# A helical minibinder for ribosomal silencing factor RsfS

A tryptophan on one of the target's strands marks this site, with aliphatic side chains beside it and an acidic loop nearby. The target was ribosomal silencing factor RsfS from Bacillota, and the binder was a helical protein of 67 residues.

Target sequence: MVKTVEDLAQLVVKAAEDKKAENLKVLDIRKLSVIADYFMICHGNNERQVQAIVREIRDQAHKNGFDVRGIEGADEGRWVLVDLGDIVIHVFHREDREFYNLERLWKDAEEVSFSAQG

Starting binder: DELLEALKELKDIIEETADKLSKDPFNIFSYLLKQFESKAKKVSGEEREKLIKEIKDLKEFIEELLQ

Backbone model:
């Protein structure tokens, strides 16, 4: 089974959408940064939903043989970073997404789409 | 230069949200700064020195705030 960054991206998008993540954005940062290939950001409406999104991403990555390098910030469910290597995902509580406005780190990056099954 | 610009944005975020710094945001900022530092060490010339100094200053700033 061949596993690509695009396979991982599609899997993350599906996992987040399955847990009703809102306003999911995928930014292609390959030209702009040497940190990761994709920066992903989404939010949930409460801490429990944020943690469910994070858990689903982790579980699906593990199930499909992708390495989960780290999860930071998971204690309170307000802002969680999931490091999958080539993809770094930020899962926010809605209020904290507005407060931190983290998207401006990569304001010049191209937003891209990945298909996900419903 | 994109790395330097992204670091300037991260610095602004850290400074703007400093009053609410707690353990979870601190760990994420620390993680991000470590990633920036790793990439900065591969930059050559005077830009590397600016990046490393800024990253070091930000690390010290958030460490002092959370103490």
């Amino acid at each position: 089974m061949v596993k690509t960054v695009e396979d991982l991206a599609q899997l993350v998008v599906k996992a987040a959408e399955d847990k009703k993540a809102e306003n999911l954005k995928v930014l292609d940062i390959r030209k702009l940064s040497v940190i990761a290939d994709y920066f992903m950001i989404c939010h949930g409406n409460n801490e429990r939903q944020v943690q469910a999104i994070v858990r689903e991403i982790r579980d699906q990555a593990h199930k499909n043989g992708f390495d989960v390098r780290g999860i930071e910030g998971a204690d309170e469910g307000r802002w969680v970073l999931v490091d999958l290597g080539d993809i770094v995902i930020h899962v926010f509580h809605r209020e904290d997404r507005e407060f931190y406005n983290l998207e401006r780190l990569w304001k010049d990056a191209e937003e891209v789409s990945f298909s996900a099954q419903g | 230069d994109e790395l330097l610009e992204a670091l300037k944005e991260l610095k602004d975020i850290i400074e703007e949200t400093a009053d609410k710094l707690s353990k979870d945001p601190f760990n994420i900022f620390s993680y991000l700064l470590k990633q920036f530092e790793s990439k900065a060490k591969k930059v050559s010339g005077e830009e590397r020195e600016k990046l490393i100094k800024e990253i070091k200053d930000l690390k010290e700033f958030i460490e002092e705030l959370l103490q």

All structures and outcomes here came from computational prediction, and none was measured in a laboratory. Each round made its replacements in the best design so far, called the template, and was compared with it.

At the start, the binder's second helix lay across the target's Trp79 and Leu81 and extended to its Val34 and Ile35. The binder's first helix ran along the target's Phe99 to Lys107.

## 1. Position 32

Methionine in place of the binder's Leu32 was predicted to stabilize the complex. Both side chains rested on the target's Leu81 and His90, and the binder's Leu3 now reached the target's Ile35. Flexible, unbranched methionine may have fitted this surface more comfortably, though the contacts offered little explanation. Met32 was carried forward.

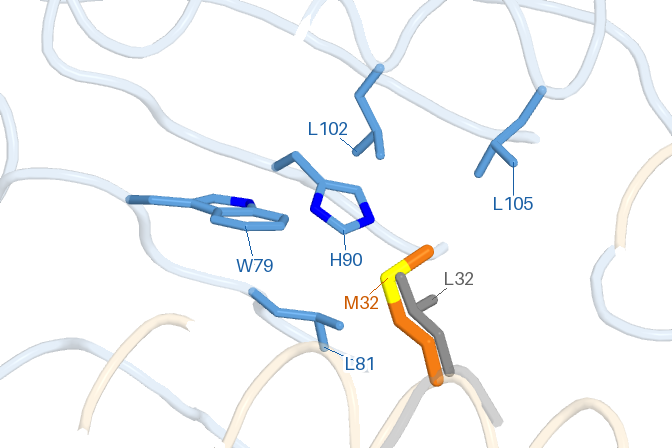
Methionine (orange) in place of the binder's Leu32 (gray), with target residues in blue, including Leu81 and His90. Throughout, dashed lines are the polar contacts of just the one model drawn; a bond that most other predictions lack is treated as absent in the text.

## 2. Position 28

With proline in place of the binder's Ile28, predicted binding was much weaker. Isoleucine had covered the target's Glu72, Gly73, Trp79, Val80 and Leu81; proline missed Gly73 and Val80. The binder's Asp24 also lost its hydrogen bond to the backbone of the target's Glu76. Proline lacks an amide hydrogen and may have distorted the helix. The template stayed unchanged.

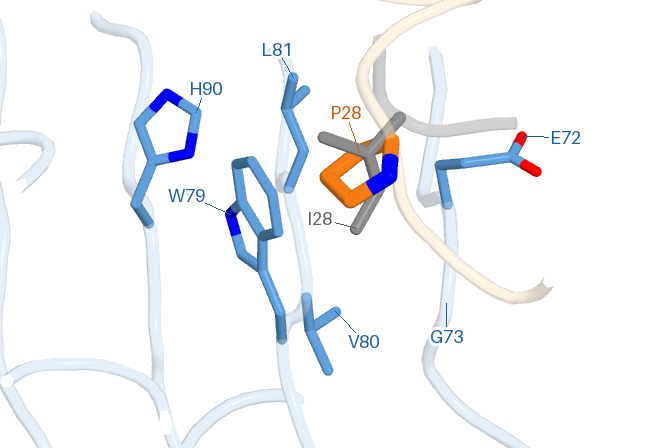
Proline in place of Ile28, near the target's Glu72, Trp79 and Leu81.

## 3. Positions 28 and 29

Leucine in place of the binder's Ile28, together with methionine in place of Phe29, came out ahead in the prediction. Leu28 kept the target's Trp79, Val80 and Leu81 but left Glu72 and Gly73. Met29 kept Trp79 and gave up Tyr100.

The binder also shifted. In its first helix, Glu2, Leu3 and Ala6 lost their contacts. In its third, Glu47 met the target's Val34 and Lys50 hydrogen-bonded to the backbone of the target's Arg30. The binder's Ser22 gained a hydrogen bond to the target's Glu76. This new orientation probably accounted for the gain, although neither replacement could be credited separately. Both entered the template.

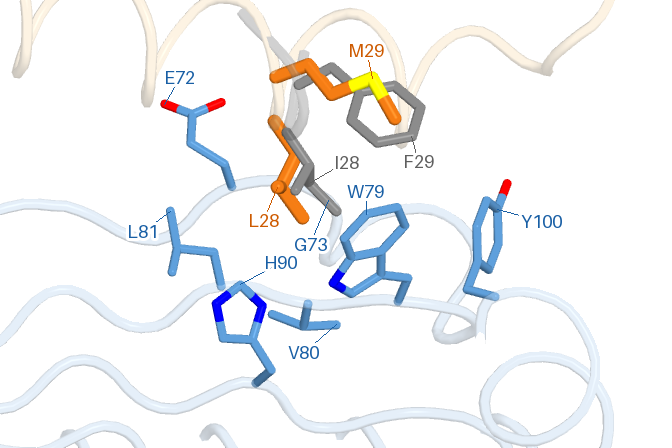
Leucine in place of Ile28 and methionine in place of Phe29, near the target's Trp79, Val80, Leu81 and Tyr100.

## 4. Position 28

Proline in place of the binder's Leu28 was predicted to destabilize the complex greatly. The ring traded the target's Val80 for Glu72, and the binder moved, breaking the hydrogen bonds from its Ser22 and Asp24 to the target's Glu76. As in round 2, proline seemed to unsettle the start of the second helix. Leu28 was retained.

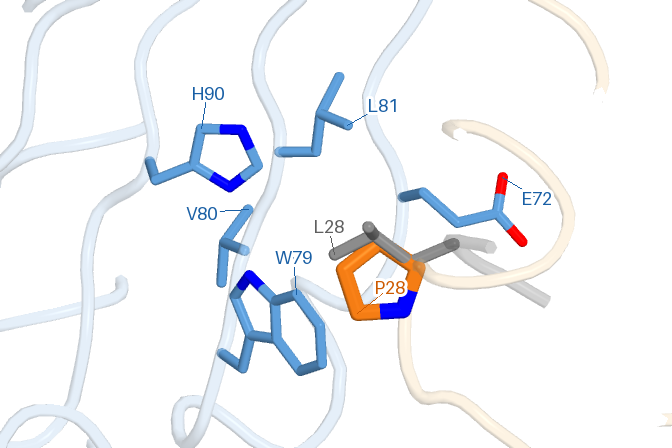
Proline in place of Leu28, beside the target's Glu72, Trp79 and Leu81.

## 5. Positions 28 and 35

A design with proline in place of the binder's Leu28 and leucine in place of Gln35 was predicted to bind worse. Again the binder shifted and lost both hydrogen bonds to the target's Glu76. The binder's Leu35 kept the target's Ile35 and added Val88. The setback was smaller than with proline alone, so this hydrophobic contact may have partly compensated. Neither replacement was kept.

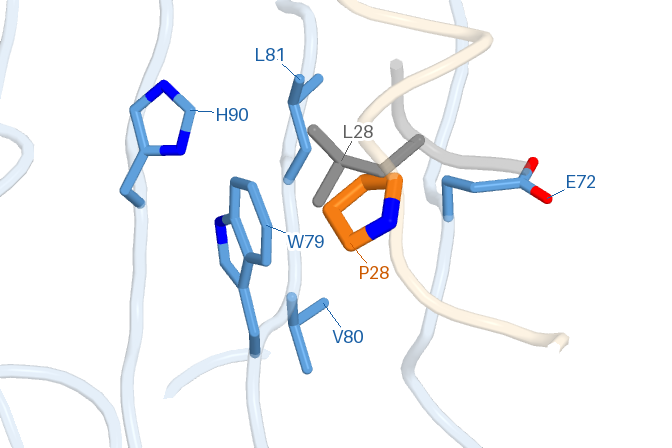
Proline in place of Leu28, with the target's Trp79, Val80 and Leu81.

## 6. Positions 27 and 28

Histidine in place of the binder's Asn27, with tyrosine in place of Leu28, came out far behind in the prediction. Position 27 only grazed the target's Glu72 either way. Tyrosine left the target's Val80 and reached His90 and Leu102, while the binder's Ser22 and Asp24 lost their hydrogen bonds to the target's Glu76. The bulky ring was the likelier cause, but it was not tested alone. The template stood.

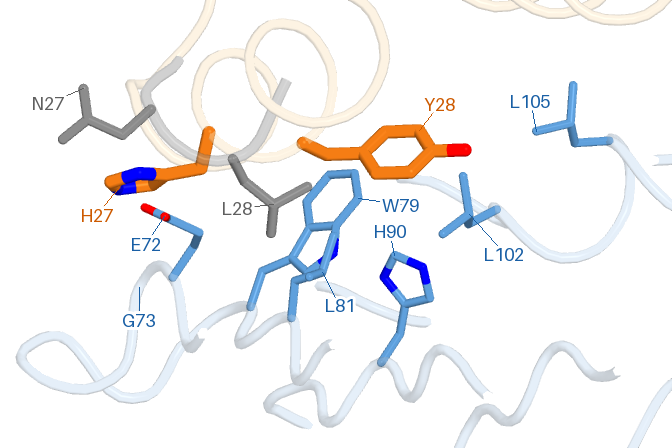
Histidine in place of Asn27 and tyrosine in place of Leu28, near the target's Glu72, Trp79, His90 and Leu102.

## 7. Position 24

Glutamate in place of the binder's Asp24 was predicted to bind much more weakly. It remained near the target's acidic Asp75 and Glu76 but lost Gly73 and the backbone hydrogen bond to Glu76. The binder shifted, regaining first-helix contacts and losing third-helix ones. With the charge unchanged, the extra length probably suited the template's orientation poorly. Asp24 stayed.

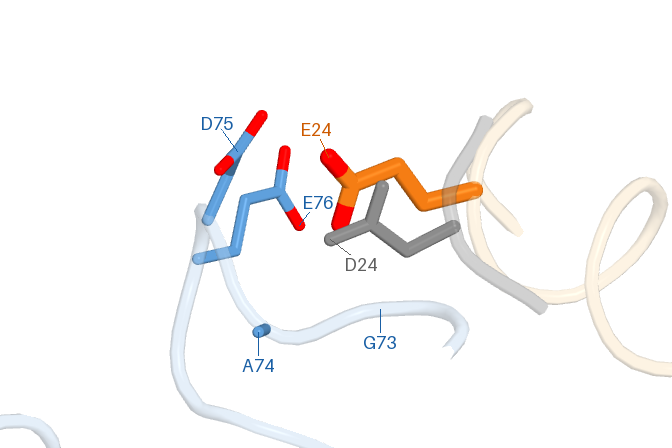
Glutamate in place of Asp24, beside the target's Gly73, Asp75 and Glu76.

## 8. Positions 24 and 28

Combining glutamate in place of the binder's Asp24 with proline in place of Leu28 left the design far behind in the prediction. Glu24 abandoned the target's acidic loop and approached another like charge, Asp96. Pro28 kept all of leucine's partners, but the binder moved and its Pro25 came off the target's Trp79. Each replacement had been costly alone, and the pair was discarded.

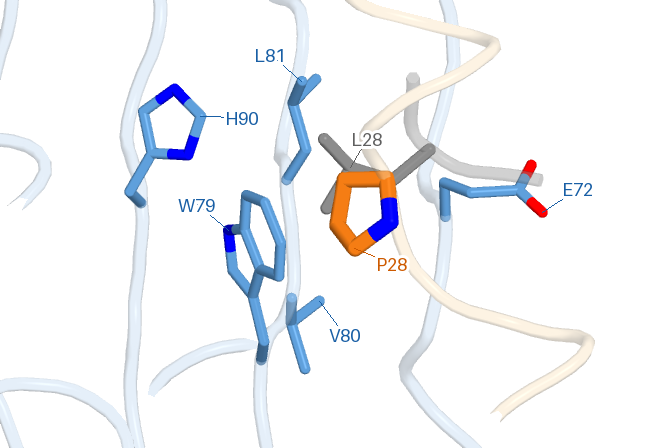
Proline in place of Leu28, near the target's Glu72, Trp79, Val80 and Leu81.

## 9. Positions 20 and 24

Arginine in place of the binder's Lys20, plus glutamate in place of Asp24, was predicted to bind far worse. Arginine reached the target's Phe99, where lysine had no stable partner, and Glu24 preserved all of aspartate's contacts. Even so, the binder shifted and its Glu47 and Lys50 lost contacts. Glutamate's cost therefore seemed to lie more in overall orientation than in one hydrogen bond. The template was unchanged.

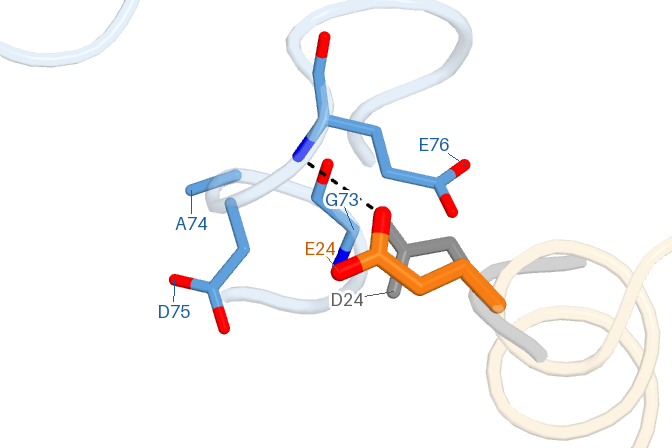
Glutamate in place of Asp24, with the target's Gly73 to Glu76.

## 10. Positions 2 and 24

Predicted binding fell sharply with proline in place of the binder's Glu2 and glutamate in place of Asp24. Pro2 met the target's Leu32, and Glu24 again held the acidic loop. The binder's first helix returned to the target while its Glu47 and Lys50 lost contacts, apparently another unfavorable exchange. Both replacements were dropped.

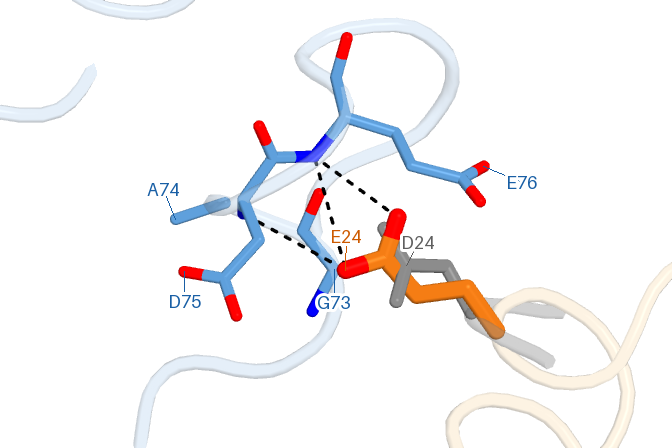
Glutamate in place of Asp24, next to the target's Asp75 and Glu76.

## 11. Positions 16 and 39

Lysine in place of the binder's Glu16 and glutamate in place of Lys39 were together predicted to destabilize the complex markedly. Glu16 had lacked a lasting contact, whereas lysine brought a positive charge near the target's Arg104. Glu39 kept the target's Val34 and Ile35 and added a hydrogen bond to the Val34 backbone. The binder shifted, losing third-helix contacts. Repulsion may have contributed, but the two charge reversals were not separated, and neither was kept.

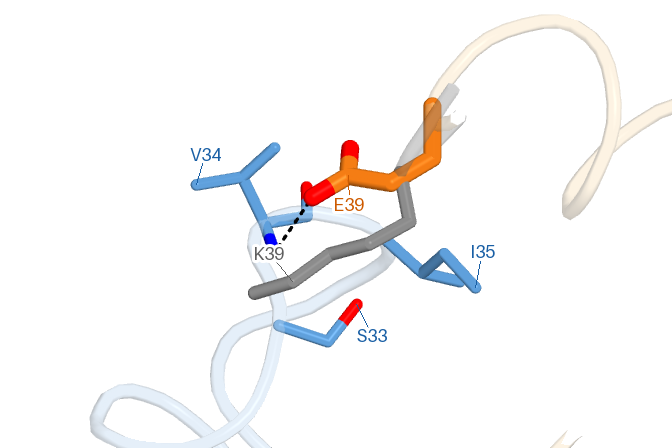
Glutamate in place of Lys39, near the target's Ser33, Val34 and Ile35, with the old binder overlaid on the new pose.

## 12. Positions 47 and 50

The variant with aspartate in place of the binder's Glu47 and alanine in place of Lys50 was predicted to bind much more weakly. Glu47 had lain against the target's Val34, while Lys50 had covered the target's Leu32 and Val34 and bonded to the Arg30 backbone. Neither shorter side chain held any contact, and the binder's Leu51 and Glu54 lost contacts as the pose changed. Reaching this loop probably required long side chains. The template kept both originals.

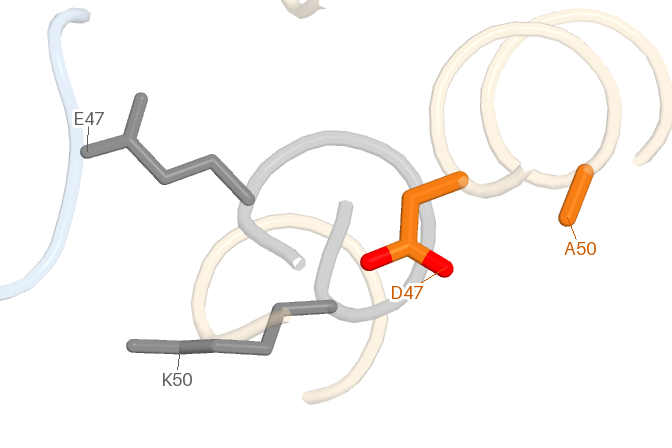
Aspartate in place of Glu47 and alanine in place of Lys50, with the old binder overlaid on the new pose and no target residue close enough to draw.

## 13. Position 2

On its own, proline in place of the binder's Glu2 came out far behind in the prediction. Glutamate had made no persistent contact, while proline settled on the target's Leu32, which the binder's Lys50 vacated. A nonpolar ring here may have encouraged the competing orientation, in which the first helix faced the target. Glu2 remained.

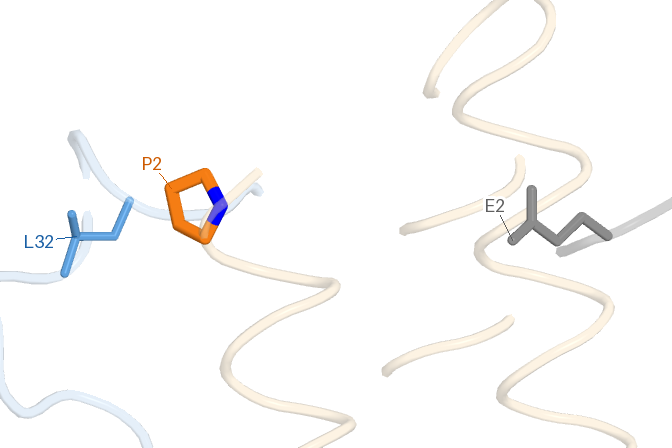
Proline in place of Glu2, beside the target's Leu32, with the old binder overlaid on the new pose.

## 14. Position 51

Tyrosine in place of the binder's Leu51 was predicted to bind worse. It kept the target's Val34 and added Ile35, but the binder's Glu47 lost its own contact with Val34. The larger ring may have crowded its neighbor away. Leu51 was retained.

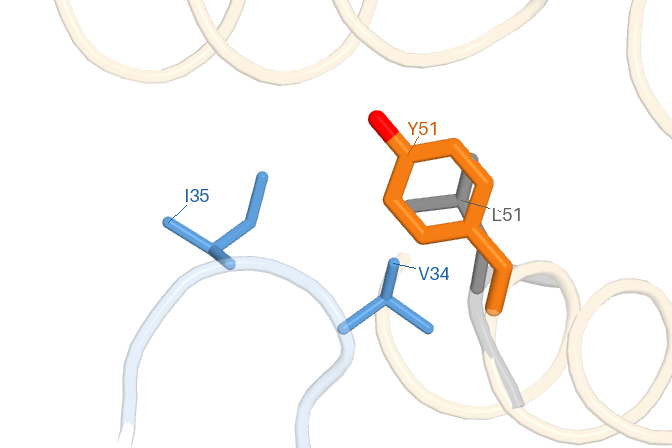
Tyrosine in place of Leu51, against the target's Val34 and Ile35.

## 15. Position 27

Leucine in place of the binder's Asn27 left predicted binding about the same. Both merely brushed the target's Glu72, so a hydrophobic side chain presumably had little to bury. The template kept asparagine.

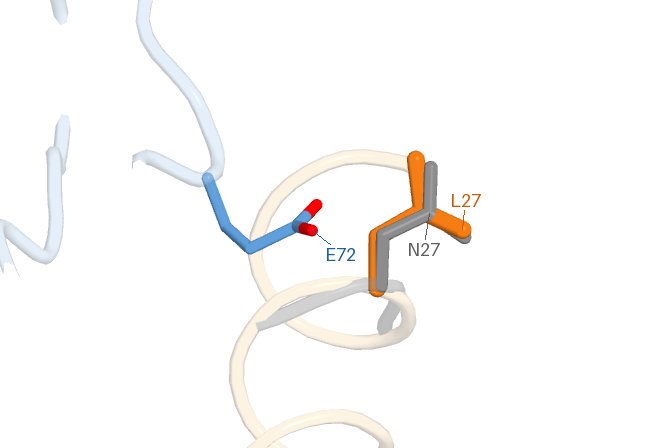
Leucine in place of Asn27, near the target's Glu72.

## 16. Position 17

The prediction was essentially unchanged by alanine in place of the binder's Thr17. Threonine had touched the target's Phe99 and Tyr100 in the starting design, but in the template's orientation neither side chain had a consistent partner. Thr17 stayed.

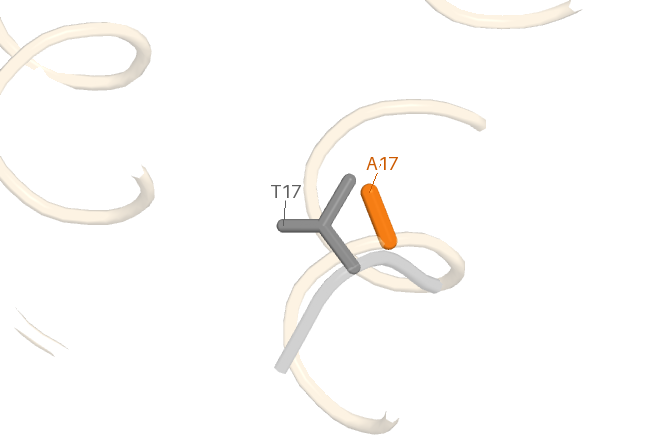
Alanine in place of Thr17, with no target residue close enough to draw.

## 17. Positions 24 and 31

Glutamate in place of the binder's Asp24, with arginine in place of Tyr31, was predicted to bind far worse. Tyrosine had covered the target's Gly70, Glu72, Leu81 and Asp83, hydrogen-bonding to Asp83. Arginine kept only Glu72, forming a salt bridge. Glu24 lost its backbone hydrogen bond, and the binder shifted. Because Glu24 alone had been as damaging, arginine's share was unclear. Neither was adopted.

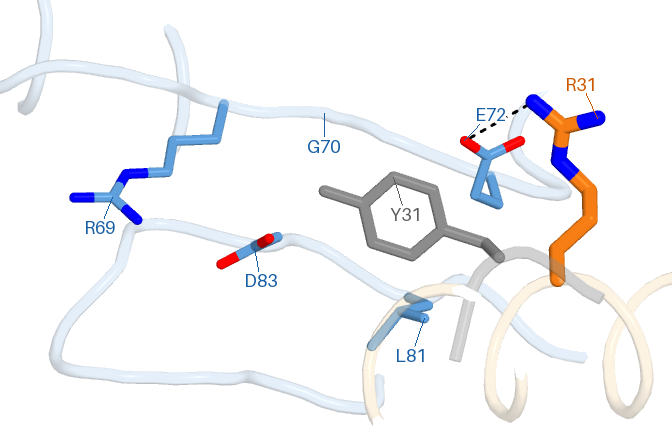
Arginine in place of Tyr31, near the target's Gly70, Glu72, Leu81 and Asp83.

## The best design

The round 3 design, carrying Leu28, Met29 and Met32, was the best overall. It was predicted to bind more tightly than the start, with a confidently modelled interface.

Final binder: DELLEALKELKDIIEETADKLSKDPFNLMSYMLKQFESKAKKVSGEEREKLIKEIKDLKEFIEELLQ

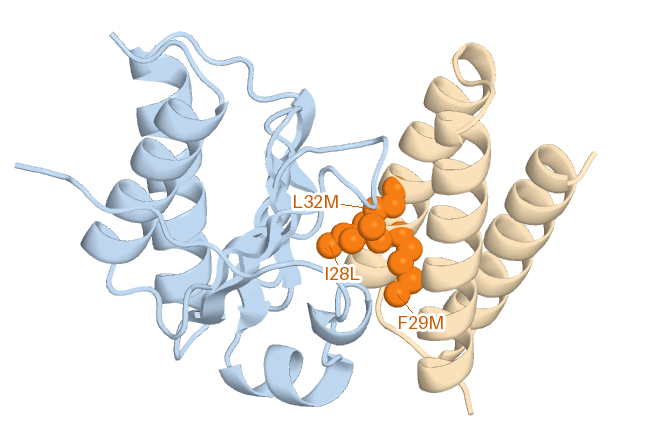
The whole final complex, with the target pale blue, the binder pale orange and the side chains that differ from the start as orange spheres.

## What the target wanted

The predictions favored nonpolar side chains over the target's Trp79, Val80 and Leu81, supplied by the binder's Pro25, Leu28, Met29 and Met32. Beside them, the binder's Tyr31 provided both a ring for packing and a hydroxyl for the target's Asp83. At the target's Glu76, they favored short hydrogen-bonding residues, the binder's Ser22 and Asp24, despite the nearby negative charge.

They also favored having the third helix against the target. The binder's long Glu47, Lys50 and Glu54 and aliphatic Leu51 held the target's loop around Val34, supported by Gln35, Phe36 and Lys39 from the second helix. Farther along, the binder's Phe61 and Leu65 covered the target's Tyr100, and its Glu64 paired with the target's Arg104, although these were never varied. Binder positions 17 and 27 tolerated the single replacements tested.

In the binder, the predictions argued against proline at 2 or 28, glutamate at 24 and tyrosine at 51. Tyrosine at 28, charge reversals at 16 and 39, and shortening 47 and 50 were disfavored in the pairs tried. New local contacts repeatedly failed to make up for losing hold of the target's Glu76 or Val34 loops.